Redesigning a minibinder against a bacterial cyclophilin-like domain-containing protein

Target sequence: MPLMPQTTFAQQQTPSNGQERGMNISMLAGDKVVTFHLEDSATTRDFVAMLPLELRLEDYAATEKIGTLPRKLDVSGAAAGSTPVEGDIAYYAPWGNLAIYHKGFEYSPGLVRLGRIKSGIETIRKPGAVAVRFEVTKD

Starting binder sequence: MNEKERKEAEEQIKNNREQLKILAEQLEFMLASGDFDDDMFRRFLKGLRNLIEEMKEFEEELKKQ

The two are predicted to dock like this:
């Protein structure tokens, strides 16, 4: 007889306007564009929430370009570390920096993989510091 | 070696020097903060060794020109 729907069971819905299709971002470096696909995680959502973001990227260890983020990212649920491969974009939690790899490296505790380069890796390989702007890619 | 190749080599040497400075600054930061562990130090050493190997490979390529 009392068949009233449970309001608590049907409430607390967040809009999901295409967020499940993945997060594509672009990095503008002068007239060059690098594109990335980010996996869906607490860390990537926190990073995307900072965009648009301007950074200065610098070469580090002959494997990657790095840039310090203006704040630490949420690493809830992240693995203890990762083994970067060419084309990875990652966050190194101990130093609070973004890392974009053009060469693989050994397992790194504290390194949170965010996603991968889709196109434009040549801009990452080019020696030299570069001023860049990260943006969400428009659909 | 022509002028373009010489300028590119000089830029690479400068970039290698800048990368060494960043590694040194990282070490200074770790020492000043006192908040580092073996993993962070091991990563620093692996990064330094990798840069040195790349510098060595670059020197060998210059000798072939």
């Amino acid at each position: 007889m009392p068949l009233m729907p449970q309001t608590t069971f049907a409430q607390q819905q967040t809009p999901s306007n295409g967020q499940e299709r993945g997060m594509n971002i672009s990095m503008l470096a002068g007239d060059k564009v690098v594109t990335f696909h980010l996996e869906d995680s607490a860390t990537t959502r926190d990073f995307v929430a900072m965009l648009p973001l301007e950074l200065r990227l610098e070469d580090y260890a002959a494997t990657e370009k790095i840039g310090t983020l203006p704040r630490k990212l949420d690493v809830s649920g992240a693995a203890a570390g990762s083994t970067p491969v060419e084309g990875d974009i990652a966050y190194y939690a101990p130093w609070g920096n973004l890392a974009i790899y053009h060469k693989g490296f050994e397992y790194s505790p504290g390194l949170v993989r965010l996603g991968r380069i889709k196109s434009g890796i040549e801009t990452i390989r080019k020696p030299g510091a570069v001023a860049v702007r990260f943006e969400v890619t428009k659909d | 070696m022509n002028e373009k190749e010489r300028k590119e080599a000089e830029e690479q040497i400068k970039n290698n020097r800048e990368q060494l400075k960043i590694l040194a600054e990282q070490l200074e930061f770790m020492l000043a903060s006192g908040d580092f562990d073996d993993d962070m130090f091991r990563r620093f050493l692996k990064g330094l060794r990798n840069l040195i190997e790349e510098m060595k490979e670059f020197e060998e390529e210059l000798k072939k020109q």

All structures and binding outcomes described here come from computation rather than measurement.

1. The first variant combines N15K and R49Q. On the binder's first helix, Asn15 hydrogen-bonds to target Asp59 and rests against Pro127; on the second, Arg49 grazes target Glu106. The pair is predicted to underperform the starting design by a wide margin. No reliable bound structure emerges, so neither substitution can be singled out, and the start remains the working design.

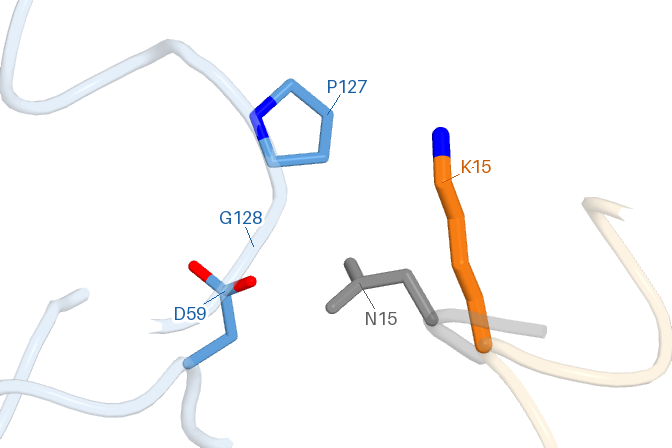
N15K near Asp59, Pro127 and Gly128, with the old side chain in gray, the new one in orange and target residues in blue. These views use one predicted model apiece and draw its polar contacts as dashes; a bond that most other predictions lack is treated as absent in the text.

2. R49Y and L51W put aromatic rings on the second helix, where Arg49 brushes target Glu106 and Leu51 lies against target Ala61. With both, the binder appears in the model to bind far less tightly. Its placement becomes uncertain. Tryptophan may be too bulky beside the Ala61 loop, though the tyrosine could also be responsible.

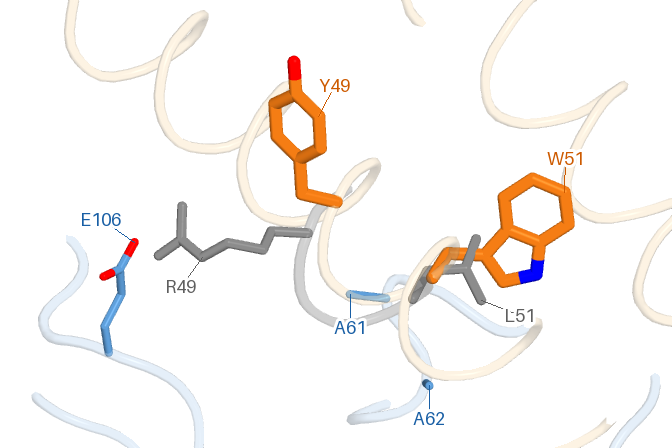
L51W and R49Y with target Ala61, Ala62 and Glu106.

3. N50D alters binder Asn50, which hydrogen-bonds to the backbone of target Ala61. The likely effect is much weaker predicted binding, and the complex cannot be modelled with confidence. Aspartate is nearly the same shape as asparagine, but it carries a negative charge and lacks the amide's hydrogen-bond donor. Either difference could be costly so close to the target's backbone.

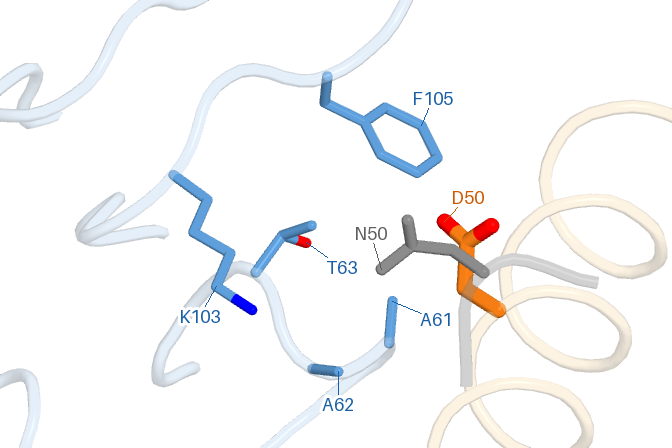
N50D among target Ala61, Ala62, Thr63, Lys103 and Phe105.

4. R43H replaces a second-helix arginine that forms a salt bridge with target Glu64, hydrogen-bonds to Tyr101 and leans on Tyr92. Once it is in the sequence, affinity is expected to be higher, and this variant becomes the working design. His43 gives up those polar links and nestles against target Tyr92 and Trp95. A compact side chain may suit this aromatic patch better than a long, charged one.

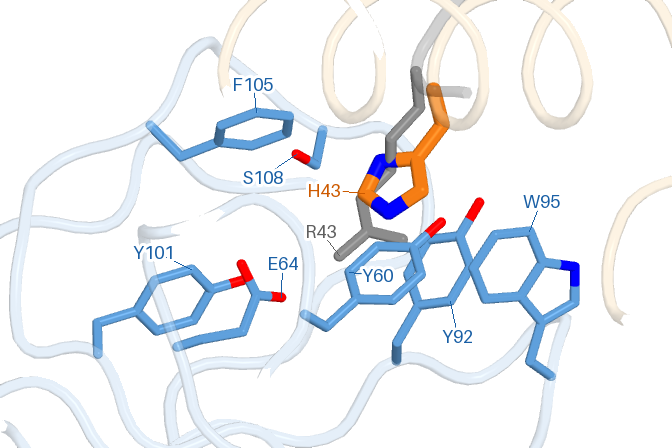
R43H with surrounding target residues, including Glu64, Tyr92, Trp95 and Tyr101.

5. Next come Q26N, L51I and E54D. Binder Gln26 touches target Trp95, Leu51 meets Ala61, and Glu54 rests on Ala62 while pairing with Lys103. Given these substitutions, predicted binding drops sharply, with no dependable bound arrangement. Each looks conservative, but two shorten a side chain and the third moves a branch closer to the backbone. Which matters most is unresolved.

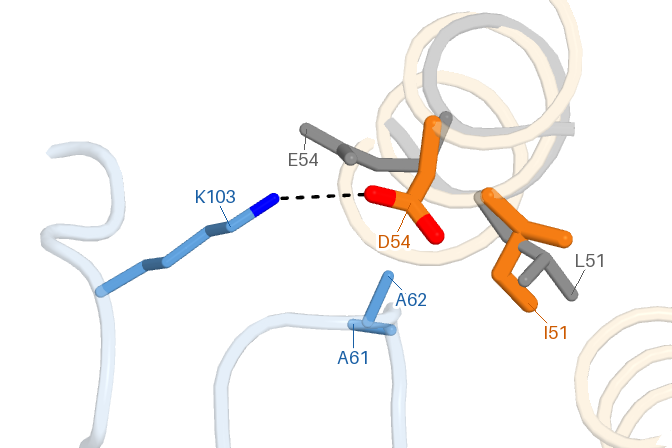
E54D and L51I beside target Ala61, Ala62 and Lys103.

6. D39Q and E54Y remove acidic groups from the second helix, where Asp39 contacts target Pro109 and Glu54 contacts Ala62 and Lys103. Evaluated for its effect on binding, the pair receives an unfavorable prediction. Gln39 still meets Pro109 and Tyr54 still meets Ala62, but the salt bridge to Lys103 is gone. That loss might contribute, although neither substitution is tested alone.

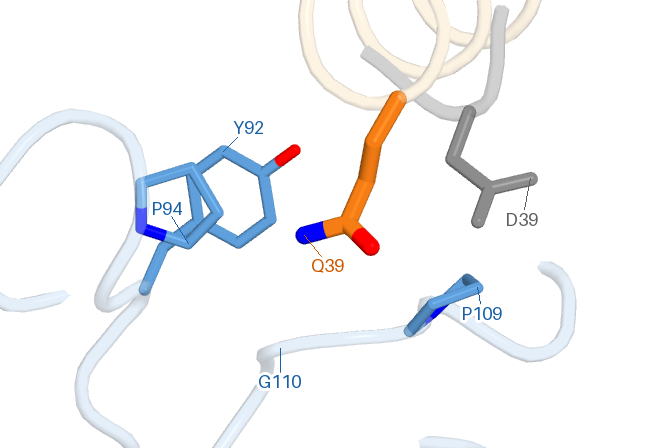
D39Q near target Tyr92, Pro94, Pro109 and Gly110.

7. Q26K and M40V approach target Trp95 from both helices: binder Gln26 lies against it, and Met40 touches both it and Pro94. This set is predicted to outperform the working design by a large margin and takes its place. Lys26 and Val40 keep the same partners. Binder Phe29 also meets Trp95, while Glu25 comes near the like-charged target Glu58. Lysine's long hydrocarbon stem and the smaller valine may let the helices settle better around the tryptophan, but their contributions cannot be separated.

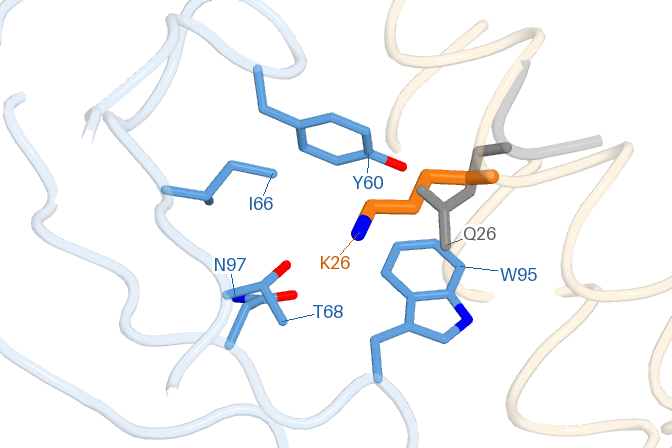
Q26K with target Trp95 and nearby Tyr60, Ile66, Thr68 and Asn97.

8. L23Q and N50T change Leu23, a first-helix residue lying against target Tyr60, and Asn50, the partner of target Ala61's backbone. With these, the modelled binder appears to hold the target much less tightly. Gln23 stays on Tyr60 and adds a hydrogen bond to it, whereas Thr50 loses the backbone bond and only skims Ala61, Thr63 and Phe105. The new bond apparently cannot make up for what is lost.

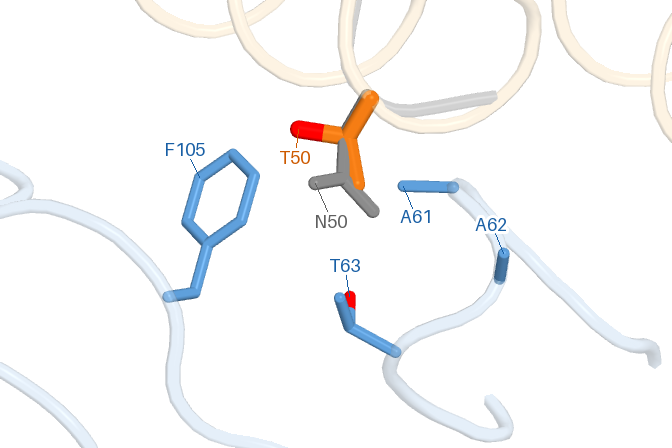
N50T beside target Ala61, Ala62, Thr63 and Phe105.

9. N50T now accompanies E59A. Binder Asn50 bonds to the target's Ala61 backbone, while binder Glu59 has no lasting contact with the target. The computed effect is that binding gets much weaker. Ala59 also stays clear of the interface, and Thr50 again makes only glancing contacts. Suspicion falls on the threonine, probably too short to stand in for asparagine, though an indirect effect of Ala59 remains possible.

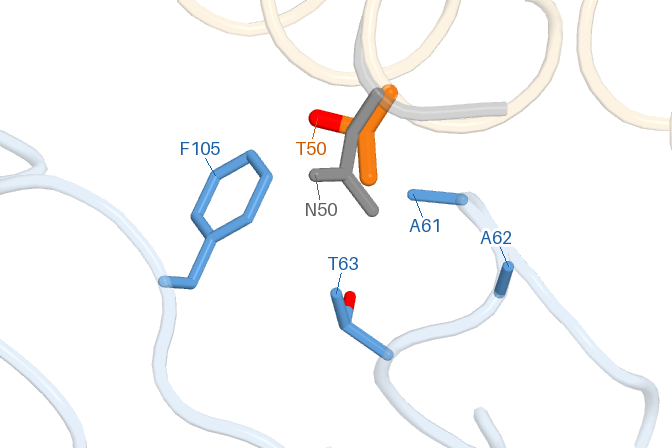
N50T with target Ala61, Ala62, Thr63 and Phe105.

10. K46I, R49L and L51K all fall on the second helix. Lys46 lies along target Phe105 and Glu106 and hydrogen-bonds to the Tyr107 backbone, Arg49 has no stable partner, and Leu51 grazes target Ala61 and Ala62. Once all three are in, predicted affinity is far lower, and no trustworthy complex forms. Rearranging charged and hydrophobic residues may disturb the helix pair as well as the interface, but the cause is unclear.

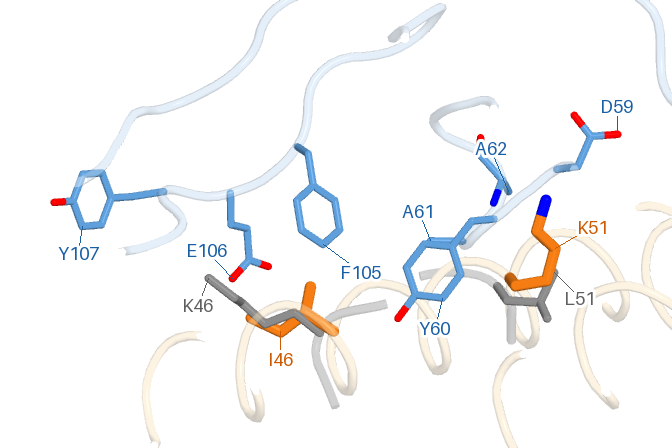
K46I and L51K, with the variant laid onto the earlier design's pose, near target Ala61, Ala62, Phe105, Glu106 and Tyr107.

11. This variant carries I22Q, K46E and L51F. Binder Ile22 sits against target Glu58 and Tyr60, Lys46 engages Phe105 through Tyr107, and Leu51 lightly touches Ala61 and Ala62. Given these changes, modelled binding drops. Gln22 hydrogen-bonds to Glu58 but leaves Tyr60, Glu46 brings negative charge close to Glu106, and Phe51 adds no firm contact. Binder Asn50 also trades its Ala61 bond for contact with Thr63. Charge repulsion and lost contacts are both plausible causes.

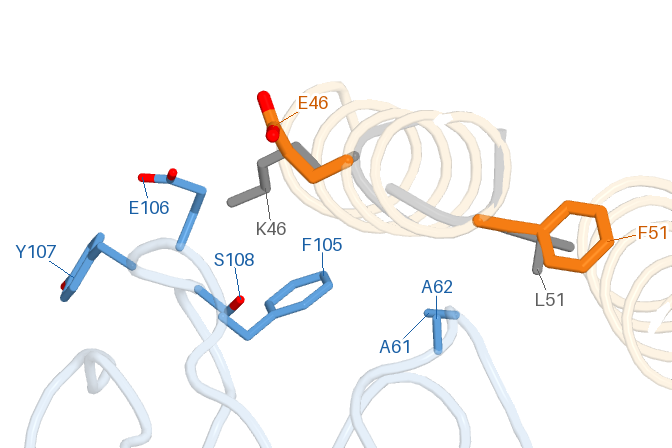
K46E and L51F near target Ala61, Ala62, Phe105 and Glu106.

12. F44Y and L51F enlarge binder Phe44, which rests against target Trp95, and Leu51, at the edge of the Ala61 loop. The computed verdict on binding is strongly unfavorable, with no convincing placement on the target. Phe51 still allowed a bound structure in variant 11, which hints that tyrosine's hydroxyl is unwelcome near Trp95, although the accompanying substitutions differ.

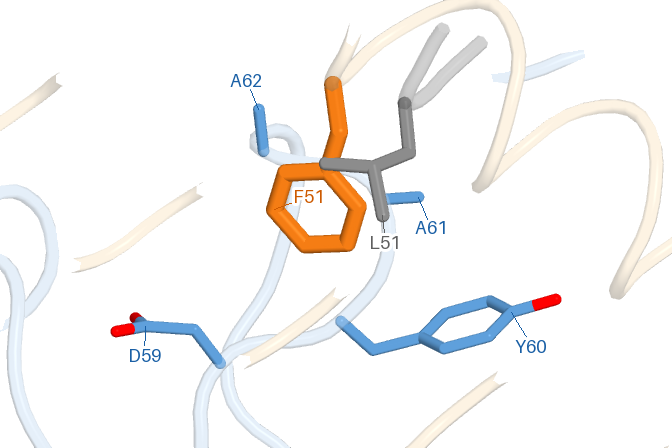
L51F beside target Asp59, Tyr60, Ala61 and Ala62.

13. H43L revisits binder His43, which in the working design touches target Tyr92 and Trp95 and hydrogen-bonds to Ser108. The variant is predicted to roughly match the working design, and histidine is retained. Leu43 lies against target Tyr92, Phe105 and Ser108, while binder Phe29 loses Trp95 and Lys46 loses its Tyr107 bond. The tie suggests that filling this aromatic site matters more than hydrogen bonding within it.

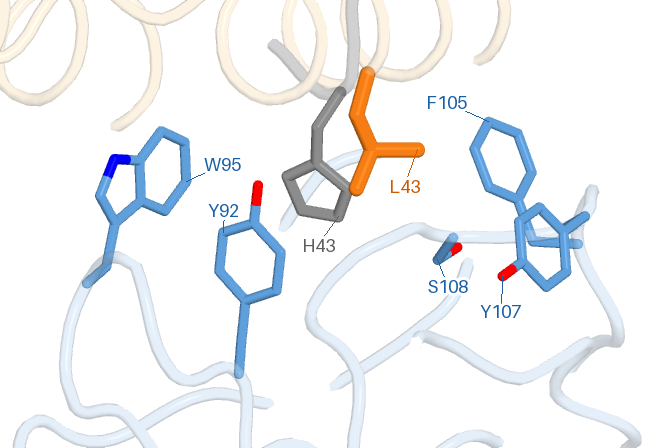
H43L among target Tyr92, Trp95, Phe105, Tyr107 and Ser108.

14. N15S, K46A and E54D each shorten a side chain. Binder Asn15 currently touches target Pro127, Lys46 engages Phe105 through Tyr107, and Glu54 meets Ala62 and Lys103. With this trio, the binder is predicted to bind more tightly, and it becomes the working design. Ser15 hydrogen-bonds to target Asp59, Ala46 keeps Phe105 and Glu106, and Asp54 keeps Ala62 without the salt bridge. Binder Gln19 gains contact with Tyr60 and Glu25 moves away from Glu58, while Phe29 and Met30 leave Trp95. The binder may be seated slightly differently, but no single substitution can take the credit.

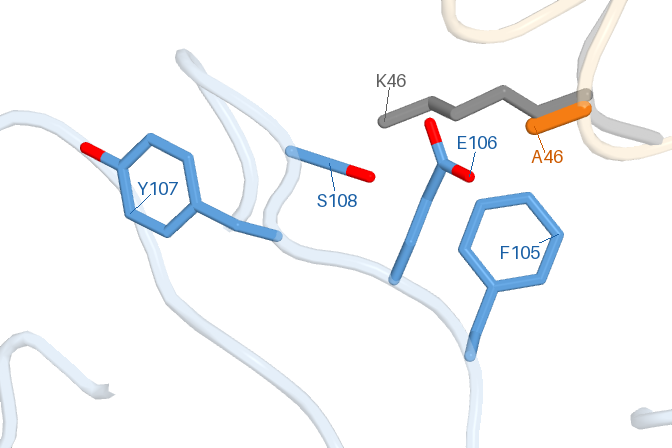
K46A beside target Phe105, Glu106, Tyr107 and Ser108.

15. E5Q joins L23Q and N50T. Binder Glu5 lies outside the interface, Leu23 rests on target Tyr60, and Asn50 now only brushes the Ala61 loop and Phe105. The likely result is weaker modelled binding. Gln5 finds no partner, Gln23 hydrogen-bonds to Tyr60, and Thr50 remains loosely engaged. Binder Asp54 gains a salt bridge to Lys103, but Gln19 loses Tyr60 and Glu25 returns toward Glu58, suggesting a less suitable position for the first helix.

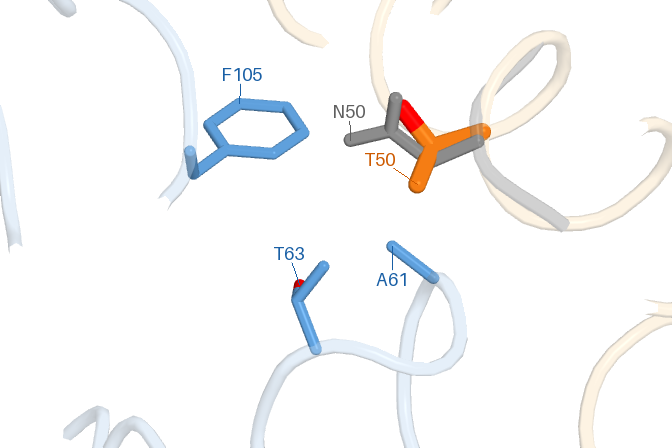
N50T near target Ala61, Thr63 and Phe105.

16. L23Q and N50T are tried without E5Q, again replacing the leucine on target Tyr60 and the asparagine beside Ala61. Once they are in place, affinity is expected to be lower. The contacts shift just as in variant 15, so E5Q is not needed for the decline. Because Asn50 has no backbone bond to lose in this working design, that bond cannot be the whole explanation.

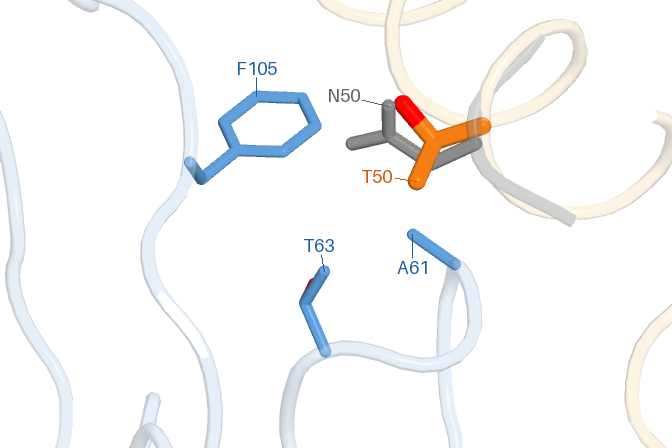
N50T with target Ala61, Thr63 and Phe105.

17. L23Q is paired with R49K. Binder Leu23 contacts target Tyr60, and Arg49 now forms a salt bridge with target Glu106. Predicted binding drops with this pair. Gln23 touches Tyr60 without a hydrogen bond and Lys49 has no steady partner, although binder Asp54 pairs with Lys103. Tyr60 may prefer a hydrophobic neighbor, and lysine may lack arginine's reach; either could account for the result.

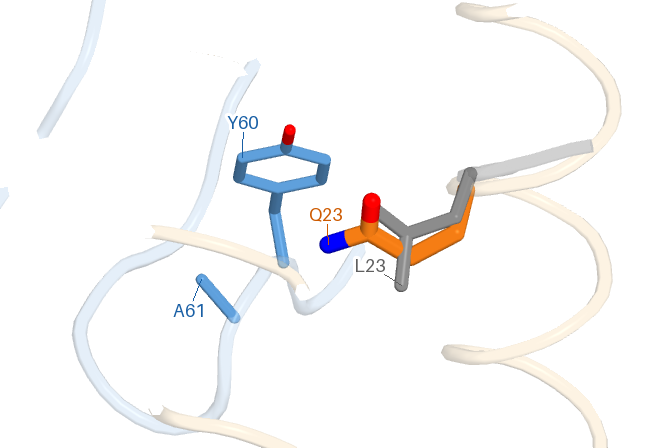
L23Q beside target Tyr60 and Ala61.

The best design overall is variant 14, which carries N15S, Q26K, M40V, R43H, K46A and E54D. It is predicted to bind far better than the start, with a confidently modelled interface.

Final binder sequence: MNEKERKEAEEQIKSNREQLKILAEKLEFMLASGDFDDDVFRHFLAGLRNLIEDMKEFEEELKKQ

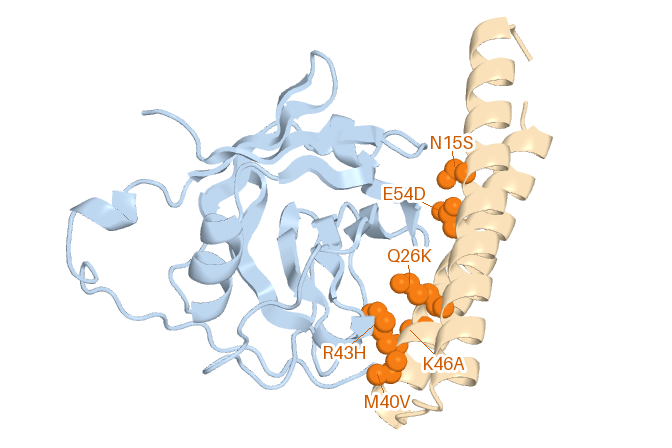
The whole final complex, with the target in pale blue, the binder in pale orange and side chains that differ from the start as orange spheres.

The predictions favor a binder that covers the target's exposed aromatic residues. Around target Trp95, Pro94 and Tyr92, they favor binder Lys26, a small hydrophobic Val40, Phe44, and a compact histidine or leucine at 43. Target Tyr60 appears best served by hydrophobic Ile22 and Leu23. Polar binder residues complete the interface: Ser15 bonds to target Asp59, Gln19 to the backbone of Ala61 and Ala62, and Arg49 to Glu106. Short side chains suffice at binder positions 46 and 54, and the salt bridge to target Lys103 seems dispensable.

The predictions also favor keeping binder Asn50 and Leu51, since every variant that changes either fares worse. Aspartate at 50 is the clearest thing to avoid. Glutamine at 22 or 23, tyrosine at 44 and a negative charge facing target Glu106 also look unpromising, though each is seen only alongside other substitutions.